# Substitutions in a minibinder against the ribonuclease P protein component

The binder covers a surface of the Planctomycetota ribonuclease P protein component that combines a hydrophobic helix face, an exposed strand edge and many lysines and arginines. All structures and outcomes here are computed, and none comes from a measurement.

Target sequence: MNNVDLSERFPKEHRLRKIPGFIRVYQHRCSVSDRLVILYGCRNEAGISRLGLSVSRKVGNAVVRNRWKRLLREAFRLSNQKLPVAIDLVVIPKRGGQPCLASLVNSLGSLSWELDRRLRKKIQGR

Starting binder, 85 residues: EEYPFPGINYLIMALMGKPVPKEKLEAMIARIKKVKKAYKEKNPDKEDDEDDEYGDLEDPDGNILEGFYNPSELQKILDILEAKL

Here is the predicted structure of the unmutated complex.
């Protein structure tokens, strides 16, 4: 996959900054999961949602991992207007999952709103 | 330990101050040095630039963190990790 296709489908502004962004997300200790993926997330101040991926070699070979990455980026692009506002996401594919575009769109949609609900509860708690 | 981090990169754990076995810390340091060296060999004239799409950071358990990295940022991380040895 060349950089032109990535830039057109997955603009740089929607990419989670490597080290600082992942650290921020994980430090919030807020995660949800289904049978396909684990999502970690936190609020941001950018006004848009951003995506980071962490794909283990345990998920499969390079062909399988590249398919996961391609599908997740596309699912995020298609879901963008339906996701909670201003949330940073790290998505971790699970071993044994069999992804397709439709299932990942559903996972990102439902999991991100559950994550949003949990993030709101933290300000209530304590 | 305090909370499970399935699929989380050991680099991120170390930077968050979580305990990481010395063997895994050393493996990460070695890998980051190789990534940094390879980057500079391919881009000898390039200054620190956050816009490059280079490399993956793989921890010893095979968890891969995709994204950009900055050679100057990688050096700062190496200094932090080596101080933990």
């Amino acid at each position: 996959m060349n950089n032109v296709d990535l830039s057109e489908r997955f603009p740089k502004e929607h990419r989670l900054r490597k080290i600082p962004g992942f650290i921020r997300v994980y430090q919030h200790r807020c995660s949800v999961s289904d049978r396909l993926v684990i999502l970690y997330g936190c609020r941001n101040e950018a006004g848009i949602s951003r995506l980071g991926l962490s794909v283990s070699r345990k998920v499969g070979n390079a062909v399988v991992r590249n398919r996961w990455k391609r599908l997740l980026r596309e699912a995020f692009r298609l879901s963008n207007q339906k996701l909670p506002v201003a949330i940073d996401l790290v998505v971790i594919p699970k071993r044994g999952g069999q992804p397709c575009l439709a299932s990942l769109v559903n996972s990102l949609g439902s999991l991100s709103w559950e994550l949003d609900r949990r993030l709101r509860k933290k300000i209530q708690g304590r | 330990e305090e909370y499970p981090f399935p699929g989380i990169n050991y680099l991120i754990m170390a930077l968050m101050g979580k305990p990481v076995p010395k063997e895994k810390l050393e493996a990460m340091i070695a890998r980051i040095k190789k990534v940094k060296k390879a980057y500079k060999e391919k881009n000898p004239d390039k200054e620190d630039d956050e816009d490059d799409e280079y490399g993956d950071l793989e921890d010893p358990d095979g968890n891969i963190l995709e994204g950009f990295y900055n050679p100057s940022e990688l050096q700062k991380i190496l200094d932090i990790l080596e101080a933990k040895l």

Initially, the binder's first helix lies against target F22, I23 and Y26, while its second strand makes backbone hydrogen bonds with target L53, V55 and R57. Each mutant is compared with the parent sequence, meaning the best design up to that point.

Mutant 1. I64S with G67M comes out ahead in the prediction, and both are kept. In the second strand, S64 gives up packing against target R57 and R65 but adds a hydrogen bond to the backbone of target V55. M67 reaches target I19, whereas glycine only grazed target K18. Covering this hydrophobic residue may help, but the two effects cannot be separated.

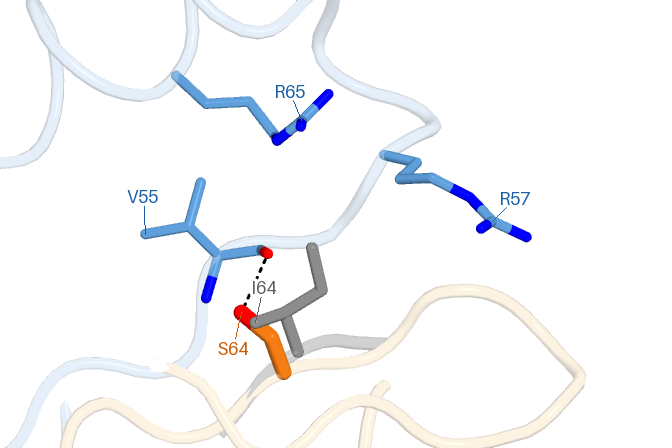
I64S beside target V55, R57 and R65, with the old side chain gray, the new one orange and target residues blue. Dashes in these pictures mark polar contacts in a single prediction; only those that persist from model to model count as bonds in the text.

Mutant 2. E66S is predicted to diminish binding. This second-strand position keeps its backbone bond to target L53, but salt bridges with target K69 and R73 give way to a hydrogen bond with R73. A short, neutral side chain probably complements this basic pair less well.

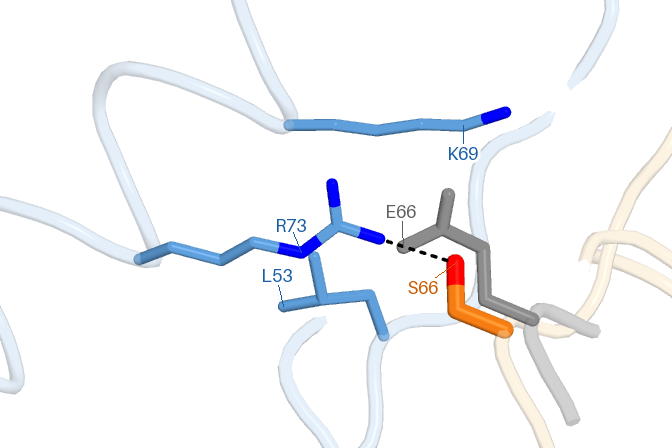
E66S with target L53, K69 and R73.

Mutant 3. L11M is predicted to be beneficial and joins the parent sequence. Both side chains rest against target I19 from the first helix. Elsewhere, binder Y54 gains contact with target R15, and binder S64 loses its bonds to target V55. Flexible methionine may fit better, although the contacts offer no clear explanation.

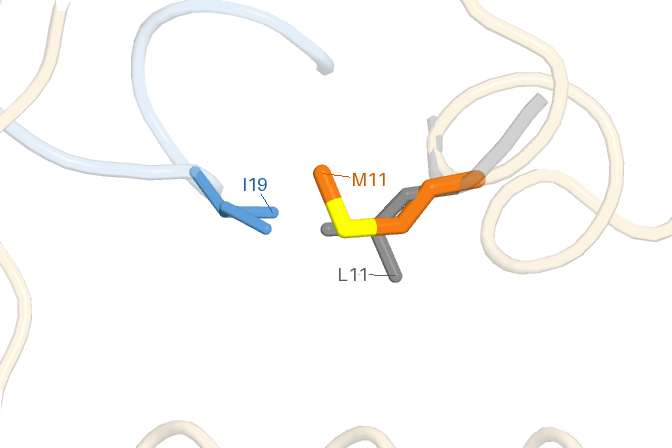
L11M next to target I19.

Mutant 4. Together, D56Q and M67T are predicted to destabilize the complex. Glutamine in the first strand loses the salt bridge to target K69, while threonine trades packing on target I19 for a hydrogen bond to the backbone of target R17. Either loss could be responsible.

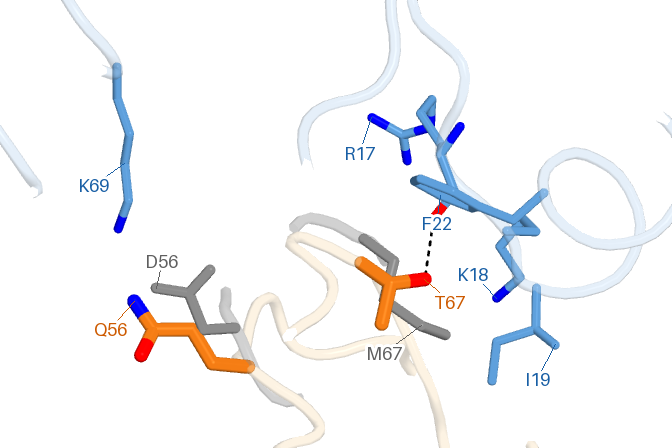
M67T and D56Q among target R17, K18, I19, F22 and K69.

Mutant 5. L65N comes out behind in the prediction. This second-strand residue still touches target F22 and adds hydrogen bonds to target Y26 and S54, but binder I12 loses contact with target I19 and I23. The new bonds apparently do not compensate for placing a polar amide against a hydrophobic patch.

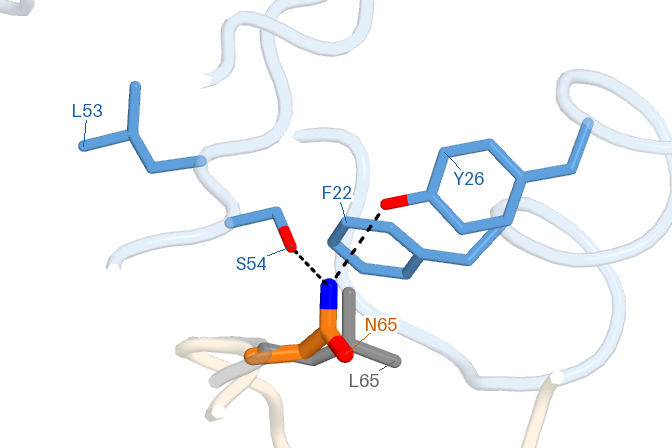
L65N with target F22, Y26, L53 and S54.

Mutant 6. M67D with F68D is predicted to be strongly deleterious. In the parent sequence, these second-strand residues contact target I19 and a basic stretch comprising K12, R15, R17 and K18. The mutant cannot be placed reliably, so its contacts are unknown. One possible cost is a charge beside hydrophobic I19.

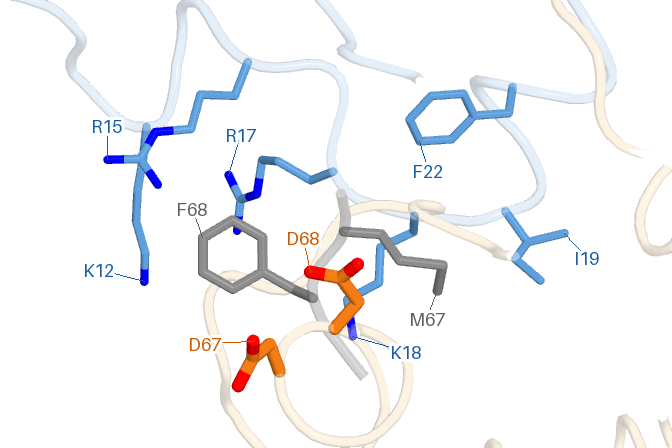
F68D and M67D laid onto the parent pose, near target K12, R15, R17, K18, I19 and F22.

Mutant 7. The pair M11V and M67Y falls far behind in the prediction. The shorter valine scarcely reaches target I19, while tyrosine maintains contact with it. Reduced helix packing or the bulk of the ring could be at fault.

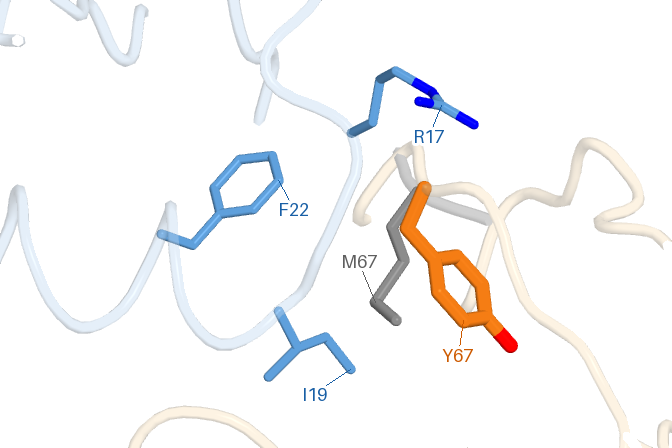
M67Y beside target R17, I19 and F22.

Mutant 8. N9A is predicted to diminish binding sharply. Neither side chain at this loop position touches the target consistently, although binder E66 loses its salt bridge to target K69. Asparagine may help shape the loop leading into the first helix, but direct contacts do not explain the result.

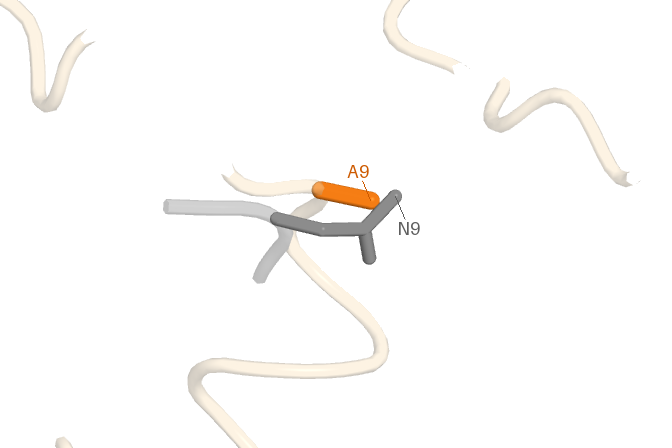
N9A, with no target residue near enough to draw.

Mutant 9. Combining G62F and E66K is predicted to destabilize the complex severely, and no dependable pose emerges. In the parent sequence, G62 of the second strand bonds through its backbone to target S56 and R57, and E66 pairs with target K69 and R73. Crowding by phenylalanine and repulsion of lysine are both plausible.

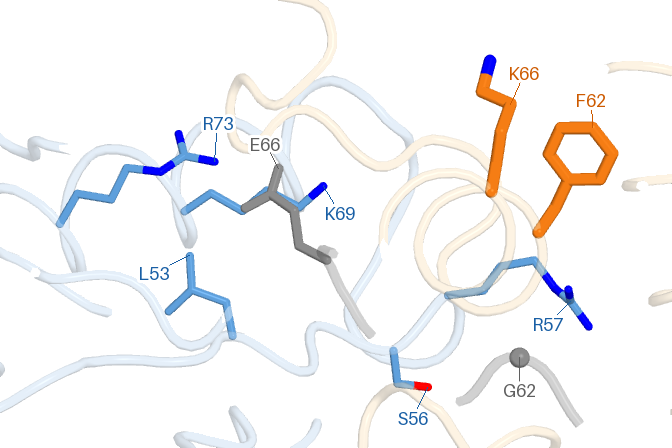
E66K and G62F laid onto the parent pose, with target L53, S56, R57, K69 and R73.

Mutant 10. E1Q is predicted to be neutral and is not retained. The binder's first residue makes no lasting target contact in either form, so its charge probably matters little.

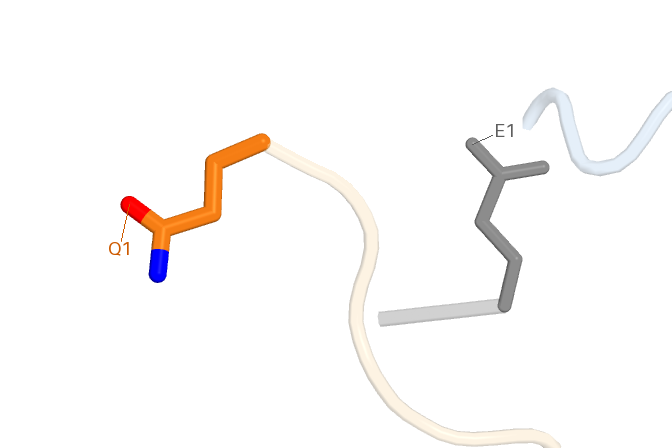
E1Q, with the parent binder laid onto the new pose and no target residue close enough to draw.

Mutant 11. G7W comes out far behind in the prediction. The loop glycine lightly brushes target S54 and I92, whereas tryptophan finds no consistent contact and the binder adopts a different pose. The original arrangement probably lacks room for a large ring.

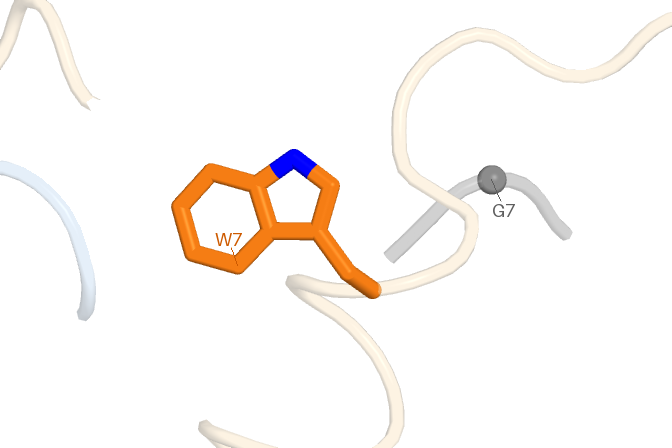
G7W, with the parent binder laid onto the new pose and no target residue within drawing range.

Mutant 12. D56K is predicted to be highly deleterious. The salt bridge with target K69 is replaced by a positive charge close to target R65 and K69. Repulsion is the likely cause, and a new hydrogen bond from binder Y54 to target R73 does not offset it.

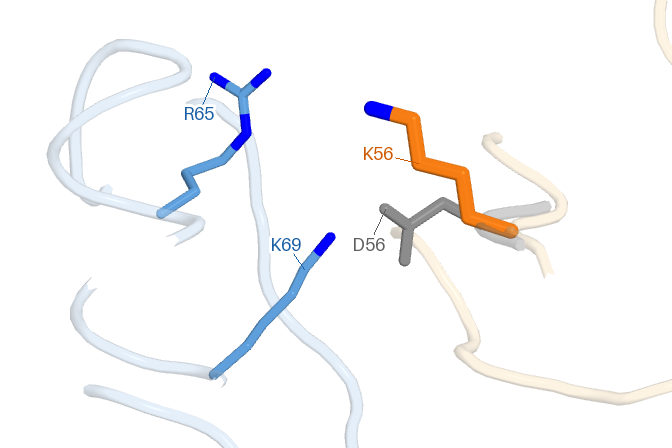
D56K near target R65 and K69.

Mutant 13. D52M with E66L is predicted to diminish binding greatly. Loop residue 52 loses its salt bridge to target K18. Leucine lies against target L53, K69 and R73 but cannot pair with the charges, and the pose shifts. Hydrophobic contact seems a poor replacement for these acids, though their separate shares are unknown.

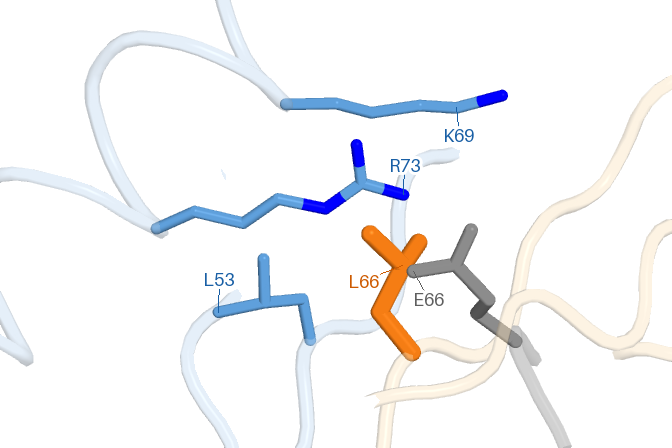
E66L with target L53, K69 and R73.

Mutant 14. I12F is predicted to destabilize the complex substantially. In the first helix, isoleucine meets target I19, I23 and Y26, while phenylalanine meets target F22, Y26 and V90. The pose shifts, and binder M11 and M16 lose their contacts with target I19 and I23, respectively. The ring appears to displace the helix.

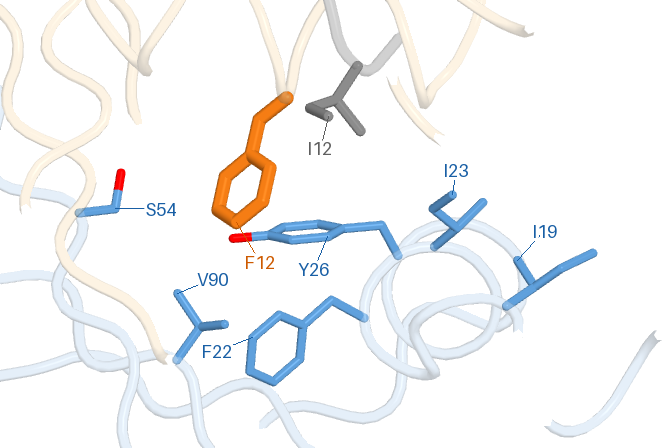
I12F among target I19, F22, I23, Y26, S54 and V90.

Mutant 15. Y69E is predicted to be deleterious. At the end of the second strand, tyrosine only skims target K18, whereas glutamate forms a salt bridge with it and bonds to the backbone of target I19. However, the bridges from binder D52 to target K18 and from binder E66 to target K69 disappear, which may outweigh the gains.

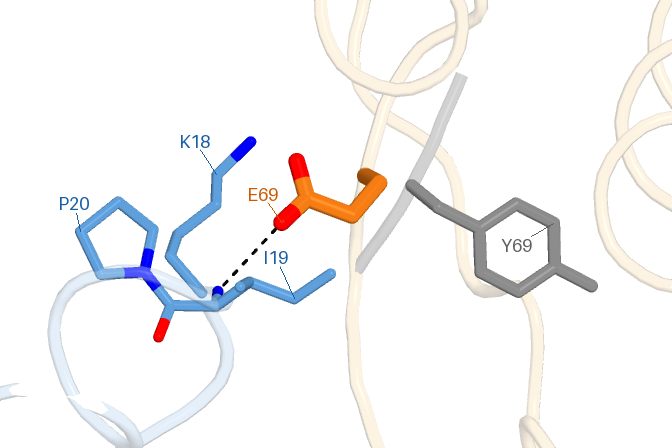
Y69E beside target K18, I19 and P20.

Mutant 16. With E66Q and E73V, the design comes out far behind in the prediction and has no reliable placement. The substitutions remove the charges that pair E66 with target K69 and R73, and third-helix E73 with target K18. Both losses may contribute.

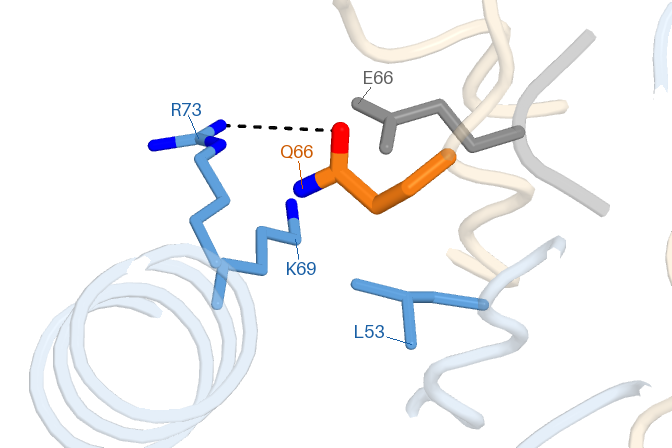
E66Q with target L53, K69 and R73.

Mutant 17. F68G is predicted to boost binding and is carried forward. Glycine gives up the ring's packing against target K12, R15, R17 and K18 but preserves the backbone bond to R17. That arginine gains a salt bridge with binder D52 and contact with binder Y54, suggesting that removing the ring lets it reach more suitable partners.

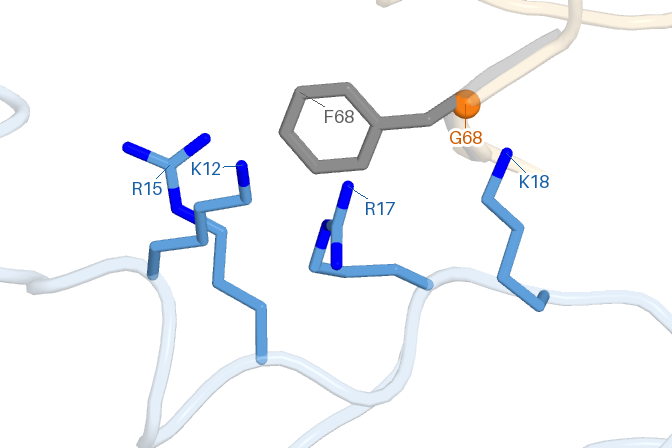
F68G among target K12, R15, R17 and K18.

Mutant 18. E73N is predicted to diminish binding. Asparagine loses the packing and salt bridge with target K18, and binder D52 loses its bridge to the same lysine. The shorter, neutral side chain probably cannot hold K18 in place.

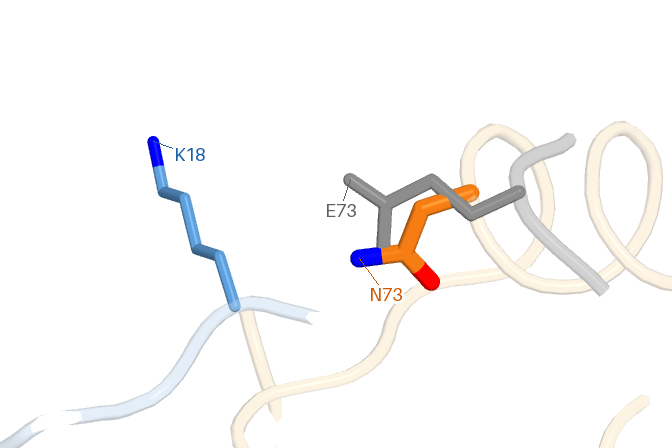
E73N near target K18.

The best design is mutant 17, which carries L11M, I64S, G67M and F68G. It comes out far ahead of the starting binder in the prediction, with moderate confidence in the modelled interface.

Final sequence: EEYPFPGINYMIMALMGKPVPKEKLEAMIARIKKVKKAYKEKNPDKEDDEDDEYGDLEDPDGNSLEMGYNPSELQKILDILEAKL

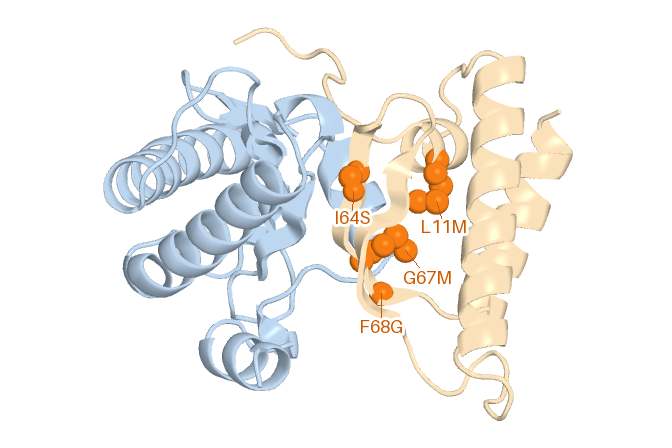
The final complex, with the target pale blue, the binder pale orange and side chains that differ from the start as orange spheres.

The predictions favor a binder that covers target I19, F22, I23 and Y26 with nonaromatic hydrophobic side chains, here M11, I12, L15, M16, L65 and M67. Its second strand should offer backbone hydrogen bonds from positions 62, 64, 66 and 68 to target R57, S54, L53 and R17, with glycine preferred to phenylalanine at 68. Acids are favored at particular sites: binder D56 facing target K69, binder E66 facing target K69 and R73, and binder E73 facing target K18, accompanied by binder D52 near target R17 and K18.

The predictions disfavor large rings at binder positions 7 and 12, a polar amide at 65, a positive charge at 56, and removal of the acids at 66 and 73. They also favor keeping binder N9, despite its lack of steady target contact. Added hydrogen bonds or salt bridges, as at binder positions 65 and 69, bring no predicted benefit in these mutants, where existing contacts are lost in exchange.